Shaping a minibinder against a Megamonas protein

The starting design is a minibinder of 74 residues and four helices, set against a predicted metal-binding protein from Megamonas. All structures and binding outcomes here are computer predictions, not measurements.

Target, possibly a single domain: MITTKITVAHSDVASFLSKFQNVPRFLAYCKQCQNYNAKWSCPELTINPKTYLNDYSEIYLIGLKIIYDEETKKEINTKEKIIDFTTKLLRKMKNQLSDCLLEVEKEIPNSVSFSSGGCAWCCKCTRPSGNPCRKPEKMRYSLDSFGIDLSRVTEEFLNIKLLWGLDELPDYHTLIHAIVVKKDTDCELLMQKLNAIKINAIQLNKSLK

Starting binder: GIYKELEKQARKLKPADGRELIHPVREFRRKQTAEAGLDLIAAKMEYIAKNGSKDLAAAFKEFMSQLGTQASEQ

The predicted pose of the binder on its target:
Amino acid sequence: MITTKITVAHSDVASFLSKFQNVPRFLAYCKQCQNYNAKWSCPELTINPKTYLNDYSEIYLIGLKIIYDEETKKEINTKEKIIDFTTKLLRKMKNQLSDCLLEVEKEIPNSVSFSSGGCAWCCKCTRPSGNPCRKPEKMRYSLDSFGIDLSRVTEEFLNIKLLWGLDELPDYHTLIHAIVVKKDTDCELLMQKLNAIKINAIQLNKSLK
Amino acid sequence: GIYKELEKQARKLKPADGRELIHPVREFRRKQTAEAGLDLIAAKMEYIAKNGSKDLAAAFKEFMSQLGTQASEQ
């Protein structure tokens, strides 16, 4: 059975950006990605990622750890199965967590959330055709599209090594979302809402057992 | 699999360049971390910068294809 675990940490925005943001370096990696210039949430961004967060004081990092059991790792054991499985699972998990954070935004004034990776609300993004985003109220940027060193952030704040599998599933995947808030935010209320988030893992086998 | 193909292509390079690519391949295979995967991508980009248009395209294209979903969703 696949299990999930949510971990939350926070840091002040100015020091977070100073320590972990390197837009030129991580843009070079994003250019290797199929989403480059193909998603409104991905580089090259239409806003300035170096200044976008200047008015925010705290960043809350939300790590969703998706832990595979041995049965799943044995079943999903070929390149084709891994690609198909992770495409479907990670998109569903990403969108569930993103919906949760969009609801938190409504309850926490002047907050804005970040998704993990490229936007997955639409089957086909309008960016390649030059048309405006169809869901601007739901589209959110990701920390990696802002040039943030996700591996260091995930390890230093969440105590999770970020894993990539190639010819086999890794022991787990981790989705990193965030929400940024302003100085006057009720941070106890925010933590209460973040700690209440529940994410449903997709069951590969409901078991006839 | 893809790791053996990456090492095979790296061995076709001049010895110093081949060694600079084989180590990141082996580290990524052993660790399975995004950090080690980014180190491997960086080693490829540095090789292209030093040698101009010379490219290990087929092996790295396959590597990037297999990682694309994970990179795009994480």
């Amino acid at each position: 059975m696949i299990t999930t675990k949510i971990t939350v940490a926070h840091s002040d925005v100015a020091s977070f950006l100073s320590k972990f943001q390197n837009v030129p370096r991580f843009l070079a990696y994003c250019k290797q990605c199929q989403n480059y210039n193909a998603k409104w949430s991905c580089p090259e961004l239409t806003i300035n990622p170096k200044t976008y967060l200047n008015d925010y004081s705290e960043i809350y990092l939300i790590g969703l750890k998706i832990i595979y059991d041995e049965e799943t790792k044995k079943e999903i054991n070929t390149k084709e199965k891994i690609i198909d499985f992770t495409t479907k699972l990670l998109r569903k998990m990403k969108n569930q967590l993103s919906d949760c954070l969009l609801e938190v935004e409504k309850e926490i004034p002047n907050s804005v959330s970040f998704s993990s990776g490229g936007c997955a609300w639409c089957c086909k993004c309008t960016r390649p055709s030059g048309n405006p985003c169809r869901k601007p109220e739901k589209m959110r940027y990701s920390l990696d599209s802002f040039g943030i060193d996700l591996s260091r952030v995930t390890e230093e704040f969440l105590n999770i090594k970020l894993l990539w599998g190639l010819d086999e599933l890794p022991d787990y995947h981790t989705l990193i979302h965030a929400i940024v808030v302003k100085k006057d935010t009720d941070c106890e209320l925010l933590m209460q809402k973040l700690n209440a988030i529940k994410i449903n893992a997709i069951q590969l086998n409901k078991s006839l057992k | 699999g893809i790791y053996k193909e990456l090492e095979k292509q790296a061995r076709k390079l001049k010895p110093a360049d081949g060694r600079e690519l084989i180590h990141p391949v082996r580290e990524f295979r052993r660790k399975q971390t995004a950090e080690a995967g980014l180190d491997l991508i960086a080693a490829k980009m540095e090789y292209i910068a030093k040698n101009g248009s010379k490219d290990l395209a087929a092996a790295f294209k396959e590597f990037m294809s297999q990682l694309g979903t994970q990179a795009s969703e994480q």

The binder gathers around a target loop bearing W164 and L166, against which it places F28, A34, L38, F63, L67 and A71. Binder Q32 and A34 form backbone hydrogen bonds with that loop. Helix 3 also rests on target Y29, while helix 4 reaches target K79, T87, L90 and K94. Each variant is made from the best design so far, called the parent, and compared with it.

Problem. What does F28→V do in binder helix 2?

Solution. It is predicted to be strongly deleterious. F28 lies against target W164 and L166, and with valine the binder has no reliable placement. A short, branched side chain probably cannot fill the ring's space.

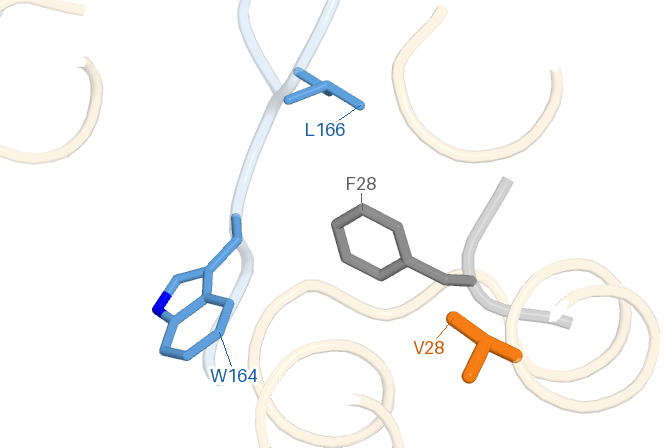
F28→V overlaid on the parent's pose near target W164 and L166, with the old side chain gray, the new one orange and target residues blue. Dashes in these pictures mark polar contacts in a single prediction; the discussion ignores those that don't recur across predictions.

Problem. How does K31→R/L38→S/L67→F, spanning helices 2 to 4, fare?

Solution. The combination is expected to hurt badly. K31 only grazes target L163, but L38 meets target Y29 and W164, and L67 meets target W164 and L166. The variant's position is uncertain. Serine may leave a gap and phenylalanine may crowd the loop, though no single swap can be blamed.

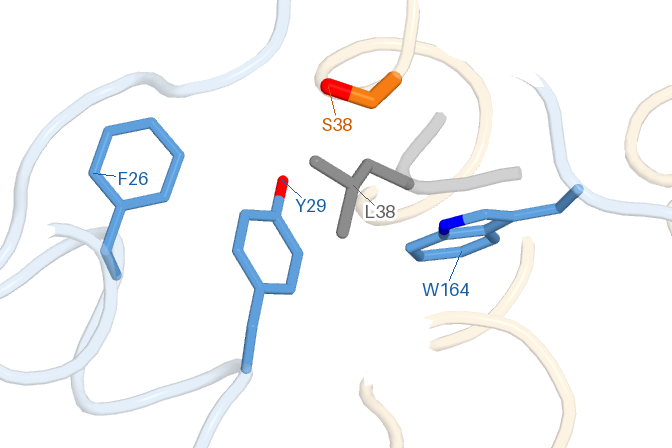
L38→S overlaid on the parent's pose, with target F26, Y29 and W164.

Problem. What about F28→I/G37→F/F63→Y, across the same helices?

Solution. This variant is predicted to be highly deleterious. In the parent, F28 touches target W164 and L166, G37 brushes the former and F63 leans on the latter. No dependable complex emerges. Reshaping so much of the surface around one loop plausibly spoils the fit.

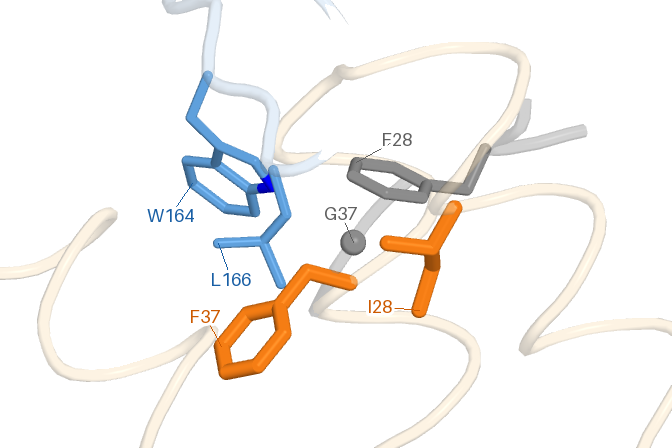
G37→F and F28→I beside target W164 and L166.

Problem. What follows from E35→Q in helix 3?

Solution. The swap is predicted to be beneficial, and this variant becomes the parent. E35 sits near target E155, another negative charge. Glutamine keeps the length without the charge and lightly touches target R25, D149 and S151. Relief of repulsion is the likely reason.

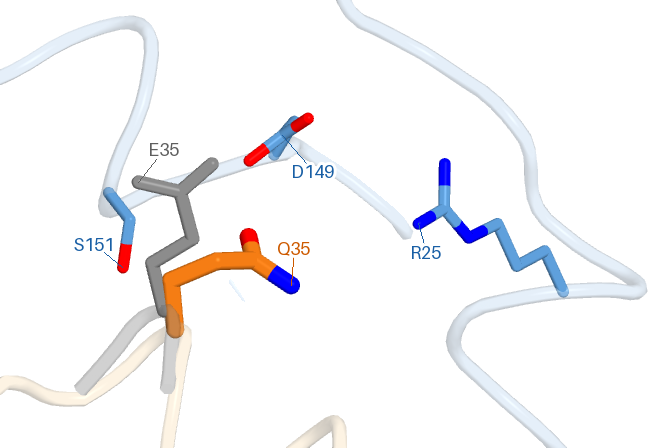
E35→Q with target R25, D149 and S151.

Problem. How does the binder take T33→E, in the loop between helices 2 and 3?

Solution. It is expected to hurt greatly. T33 rests against target K161, yet glutamate yields no trustworthy arrangement, despite its complementary charge. Both neighbours of T33 bond to the target's backbone, and threonine may help hold them in the necessary shape.

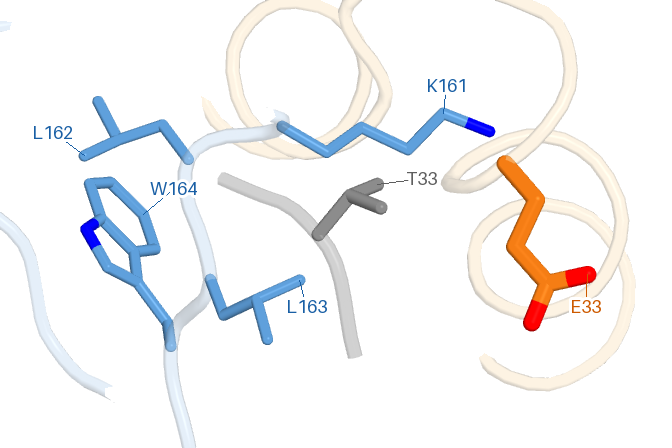
T33→E superimposed on the parent's pose, beside target K161 through W164.

Problem. What happens with E73→Q at the end of helix 4?

Solution. This swap is expected to help, and it joins E35→Q in the parent. A salt bridge to target K94 gives way to a hydrogen bond with target T87, while contact with target L90 remains. Binder Q32 gains contact with target P170 and a bond to the target E168 backbone, although binder T33 and M64 lose packing. A neutral amide may suit this partly nonpolar spot better than a charge.

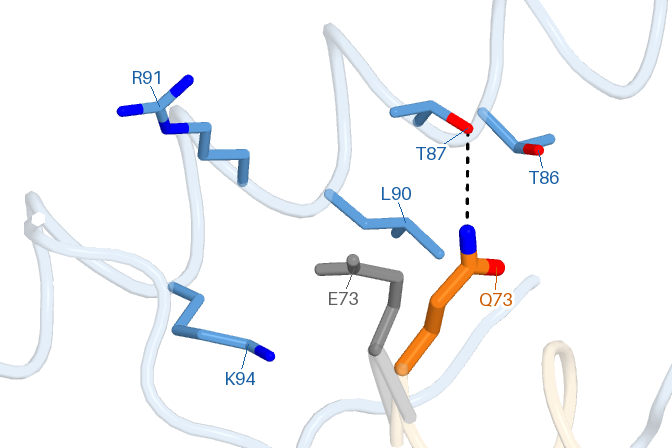
E73→Q among target T86, T87, L90, R91 and K94.

Problem. What does T33→E do in this new parent?

Solution. It is predicted to be severely deleterious. Here T33 only skims target K161 through W164, yet replacing it leaves the binding mode unresolved. Such light contacts do not explain the loss, which may instead reflect loop shape.

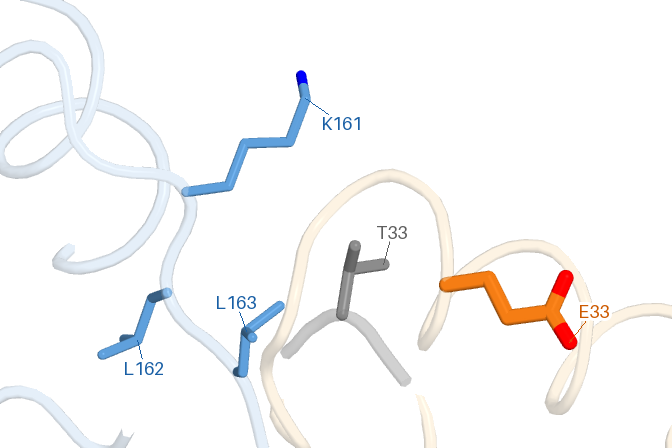
T33→E laid over the parent's pose, with target K161, L162 and L163.

Problem. Suppose helix 2 receives F28→M. What then?

Solution. Methionine is expected to hurt. Where phenylalanine presses on target W164 and L166, it merely brushes the tryptophan. Binder Y3 and Q70 pick up contact with target L166, but binder Q32 and K44 lose hydrogen bonds. A flexible hydrophobic chain seems an incomplete substitute for a flat ring.

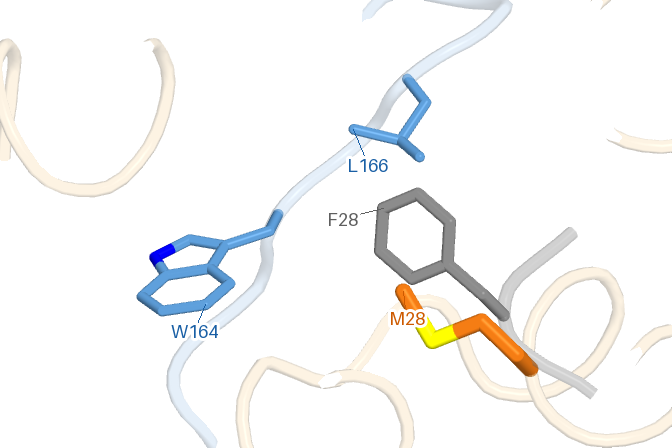
F28→M next to target W164 and L166.

Problem. How does F28→I behave alone?

Solution. It is predicted to be strongly deleterious, even without its earlier companions. With the ring gone from target W164 and L166, the binder cannot be placed with confidence. Like valine, isoleucine branches near the backbone and probably has an unsuitable shape.

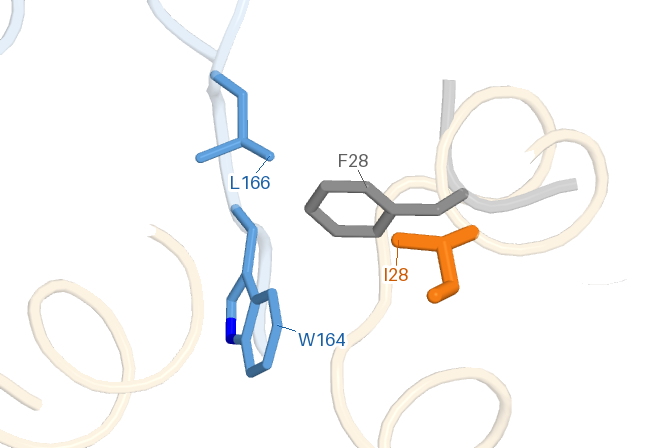
F28→I with target W164 and L166.

Problem. What comes of T33→L/I41→V/S65→H, in the loop and helices 3 and 4?

Solution. Together they are expected to hurt substantially. T33 lightly touches the target loop, I41 lies on target Y29 and Q32, and S65 has no lasting partner. The variant finds no convincing position. Altered loop shape or thinner packing could be responsible, but the effects are not separated here.

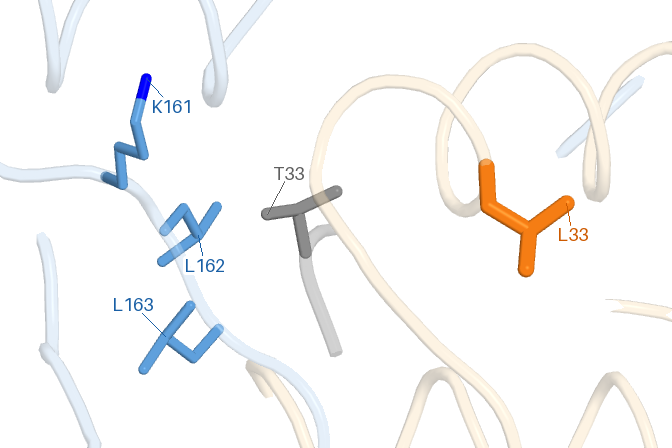
T33→L overlaid on the parent's pose near target K161, L162 and L163.

Problem. What is the effect of M45→T/L67→K/A71→L in helices 3 and 4?

Solution. The set is predicted to be highly deleterious. M45 covers target A28, Y29 and Q32, while L67 and A71 both meet target W164. The new complex is too uncertain to read. Threonine's shorter reach, a buried lysine charge and leucine's extra bulk are all possible causes.

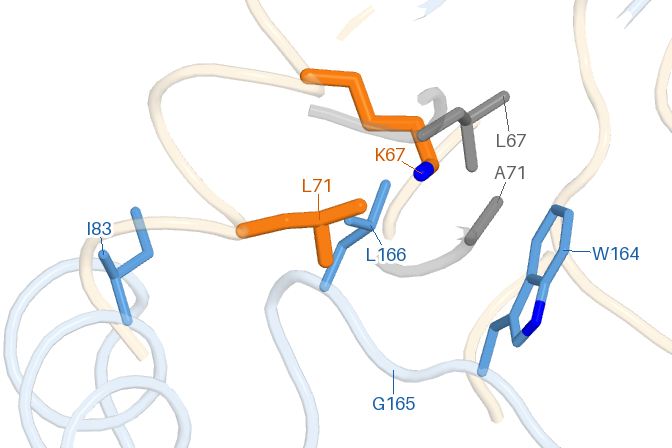
A71→L and L67→K on the parent's pose, with target I83, W164, G165 and L166.

Problem. What does the loop swap T33→L do by itself?

Solution. Leucine is expected to hurt severely. Threonine's glancing contacts with target K161 through W164 give way to an undetermined placement. Since both a hydrophobic and an acidic replacement fare poorly, threonine's compact branching or its hydroxyl may be what matters.

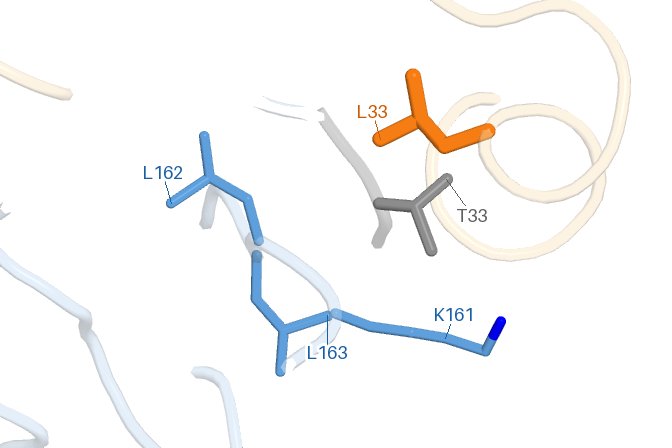
T33→L superimposed on the parent's pose, alongside target K161, L162 and L163.

Problem. How does another aromatic residue, F28→W, fare in helix 2?

Solution. Tryptophan is predicted to be strongly deleterious. It keeps contact with target L166 but loses target W164, and binder Q32 loses its hold on target E168 and P170. Binder Q66 newly touches target L166, without making up the difference. The larger ring may nudge the neighbouring loop out of position.

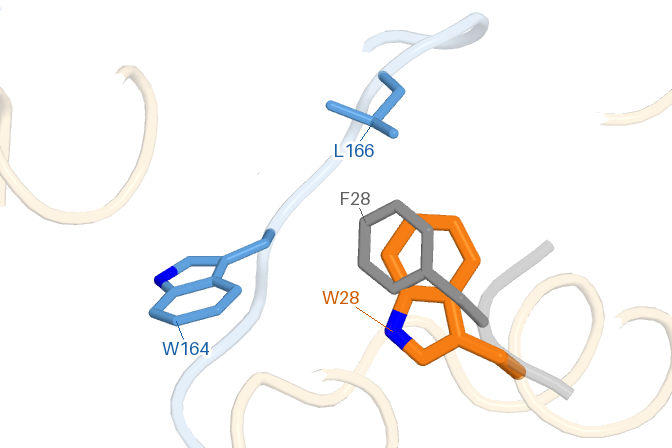
F28→W beside target W164 and L166.

Problem. What should we expect from I41→H in helix 3?

Solution. It is expected to hurt a great deal. Isoleucine nestles against target Y29 and Q32, whereas the histidine variant has no credible docking. A polar ring is probably a poor replacement for hydrocarbon against the tyrosine.

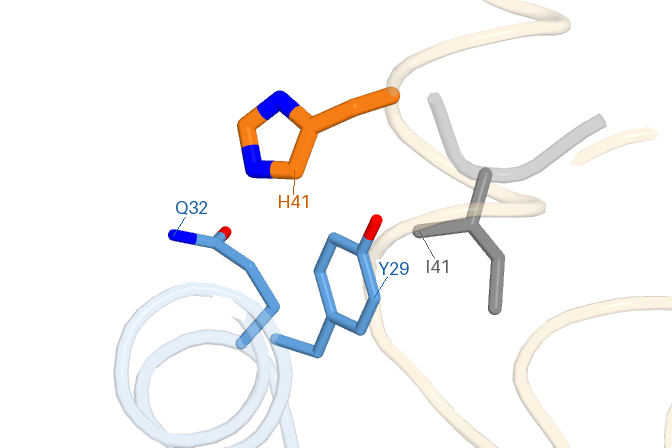
I41→H with target Y29 and Q32.

Problem. What happens when Q35→N shortens a helix 3 side chain?

Solution. The swap is predicted to be highly deleterious. Q35 makes only faint contact with target S151, yet asparagine leaves the complex poorly defined. The contacts do not account for this, though asparagine's weaker preference for helices may contribute.

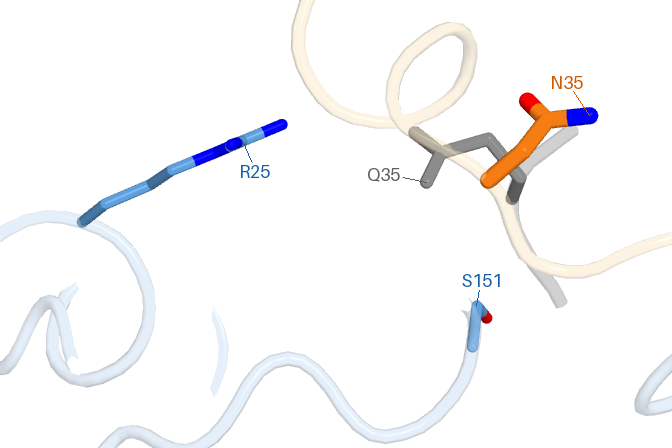
Q35→N near target R25 and S151.

Problem. What does Y3→G do in helix 1?

Solution. Glycine is expected to hurt. Tyrosine lies against target D167, which glycine scarcely reaches. Binder Q32, T69 and Q70 also lose hydrogen bonds, though binder Q66 gains contact with target L166. Removing the ring and loosening the helix may both play a part.

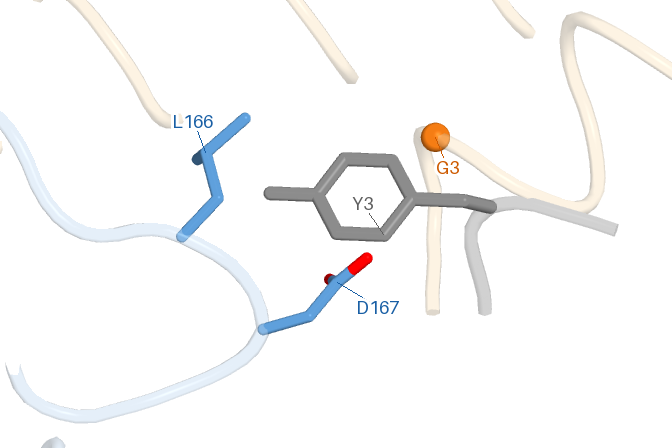
Y3→G with target L166 and D167.

Problem. How does R11→K/A49→K/D55→E, in helices 1, 3 and 4, turn out?

Solution. It is predicted to be strongly beneficial, and all three swaps pass into the parent. None of these positions steadily touches the target, before or after. Elsewhere, binder R29 gains a salt bridge to target D167, and binder Y3 and T33 settle against target L166 and K161 respectively, while binder I2, K44 and M45 give up contacts. The benefit seems indirect, perhaps through helix stability, and cannot be assigned to one swap.

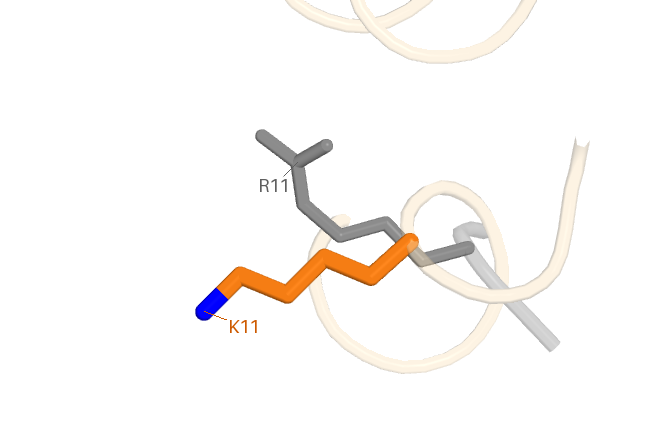
R11→K, with no target residue near enough to draw.

Problem. With those swaps in place, what does T33→E do?

Solution. It is expected to hurt badly, so the parent stands. T33 rests on target K161, and glutamate again leaves no reliable arrangement. The same result in three parents suggests a local requirement of the binder loop.

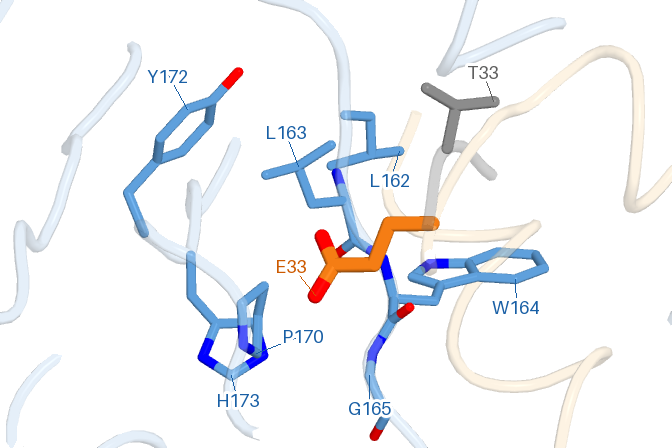
T33→E on the parent's pose, with target L162 through G165, P170, Y172 and H173.

The best design carries R11→K/E35→Q/A49→K/D55→E/E73→Q. Together these swaps are predicted to be strongly beneficial relative to the start, and the interface is modelled with confidence.

Final binder: GIYKELEKQAKKLKPADGRELIHPVREFRRKQTAQAGLDLIAAKMEYIKKNGSKELAAAFKEFMSQLGTQASQQ

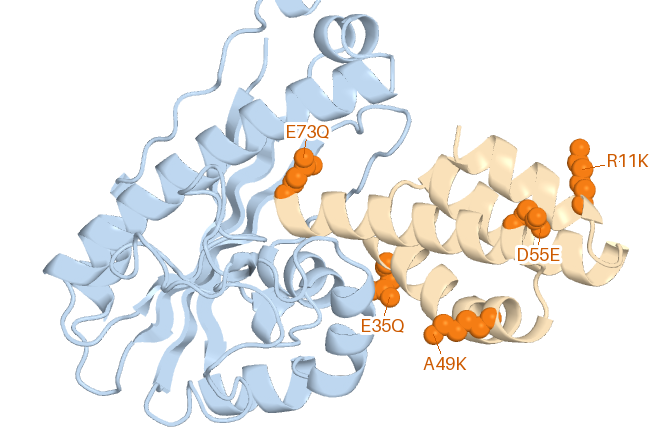
The final complex, with the target pale blue, the binder pale orange and side chains that differ from the start as orange spheres.

What does this target want? The predictions favor a close hydrophobic fit around target W164 and L166, supplied by binder Y3, F28, A34, L38, F63, L67 and A71. Binder position 28 prefers phenylalanine to valine, isoleucine, methionine or tryptophan, and position 3 prefers tyrosine to glycine. Evidence for L38, F63, L67 and A71 is weaker, since they change only in groups. Against target Y29, binder position 41 favors isoleucine over histidine.

Polar contacts frame this core. Binder Q32 and A34 pair with the target loop's backbone, with threonine favored between them, while binder R29 meets target D167. Glutamine is favored over glutamate at binder positions 35 and 73, where it ends up hydrogen bonding to target S151 and T87 respectively. The predictions argue against an acid near target E155, a shorter amide at binder position 35, glutamate or leucine at position 33, and reshaping the side chains that enclose the target's tryptophan.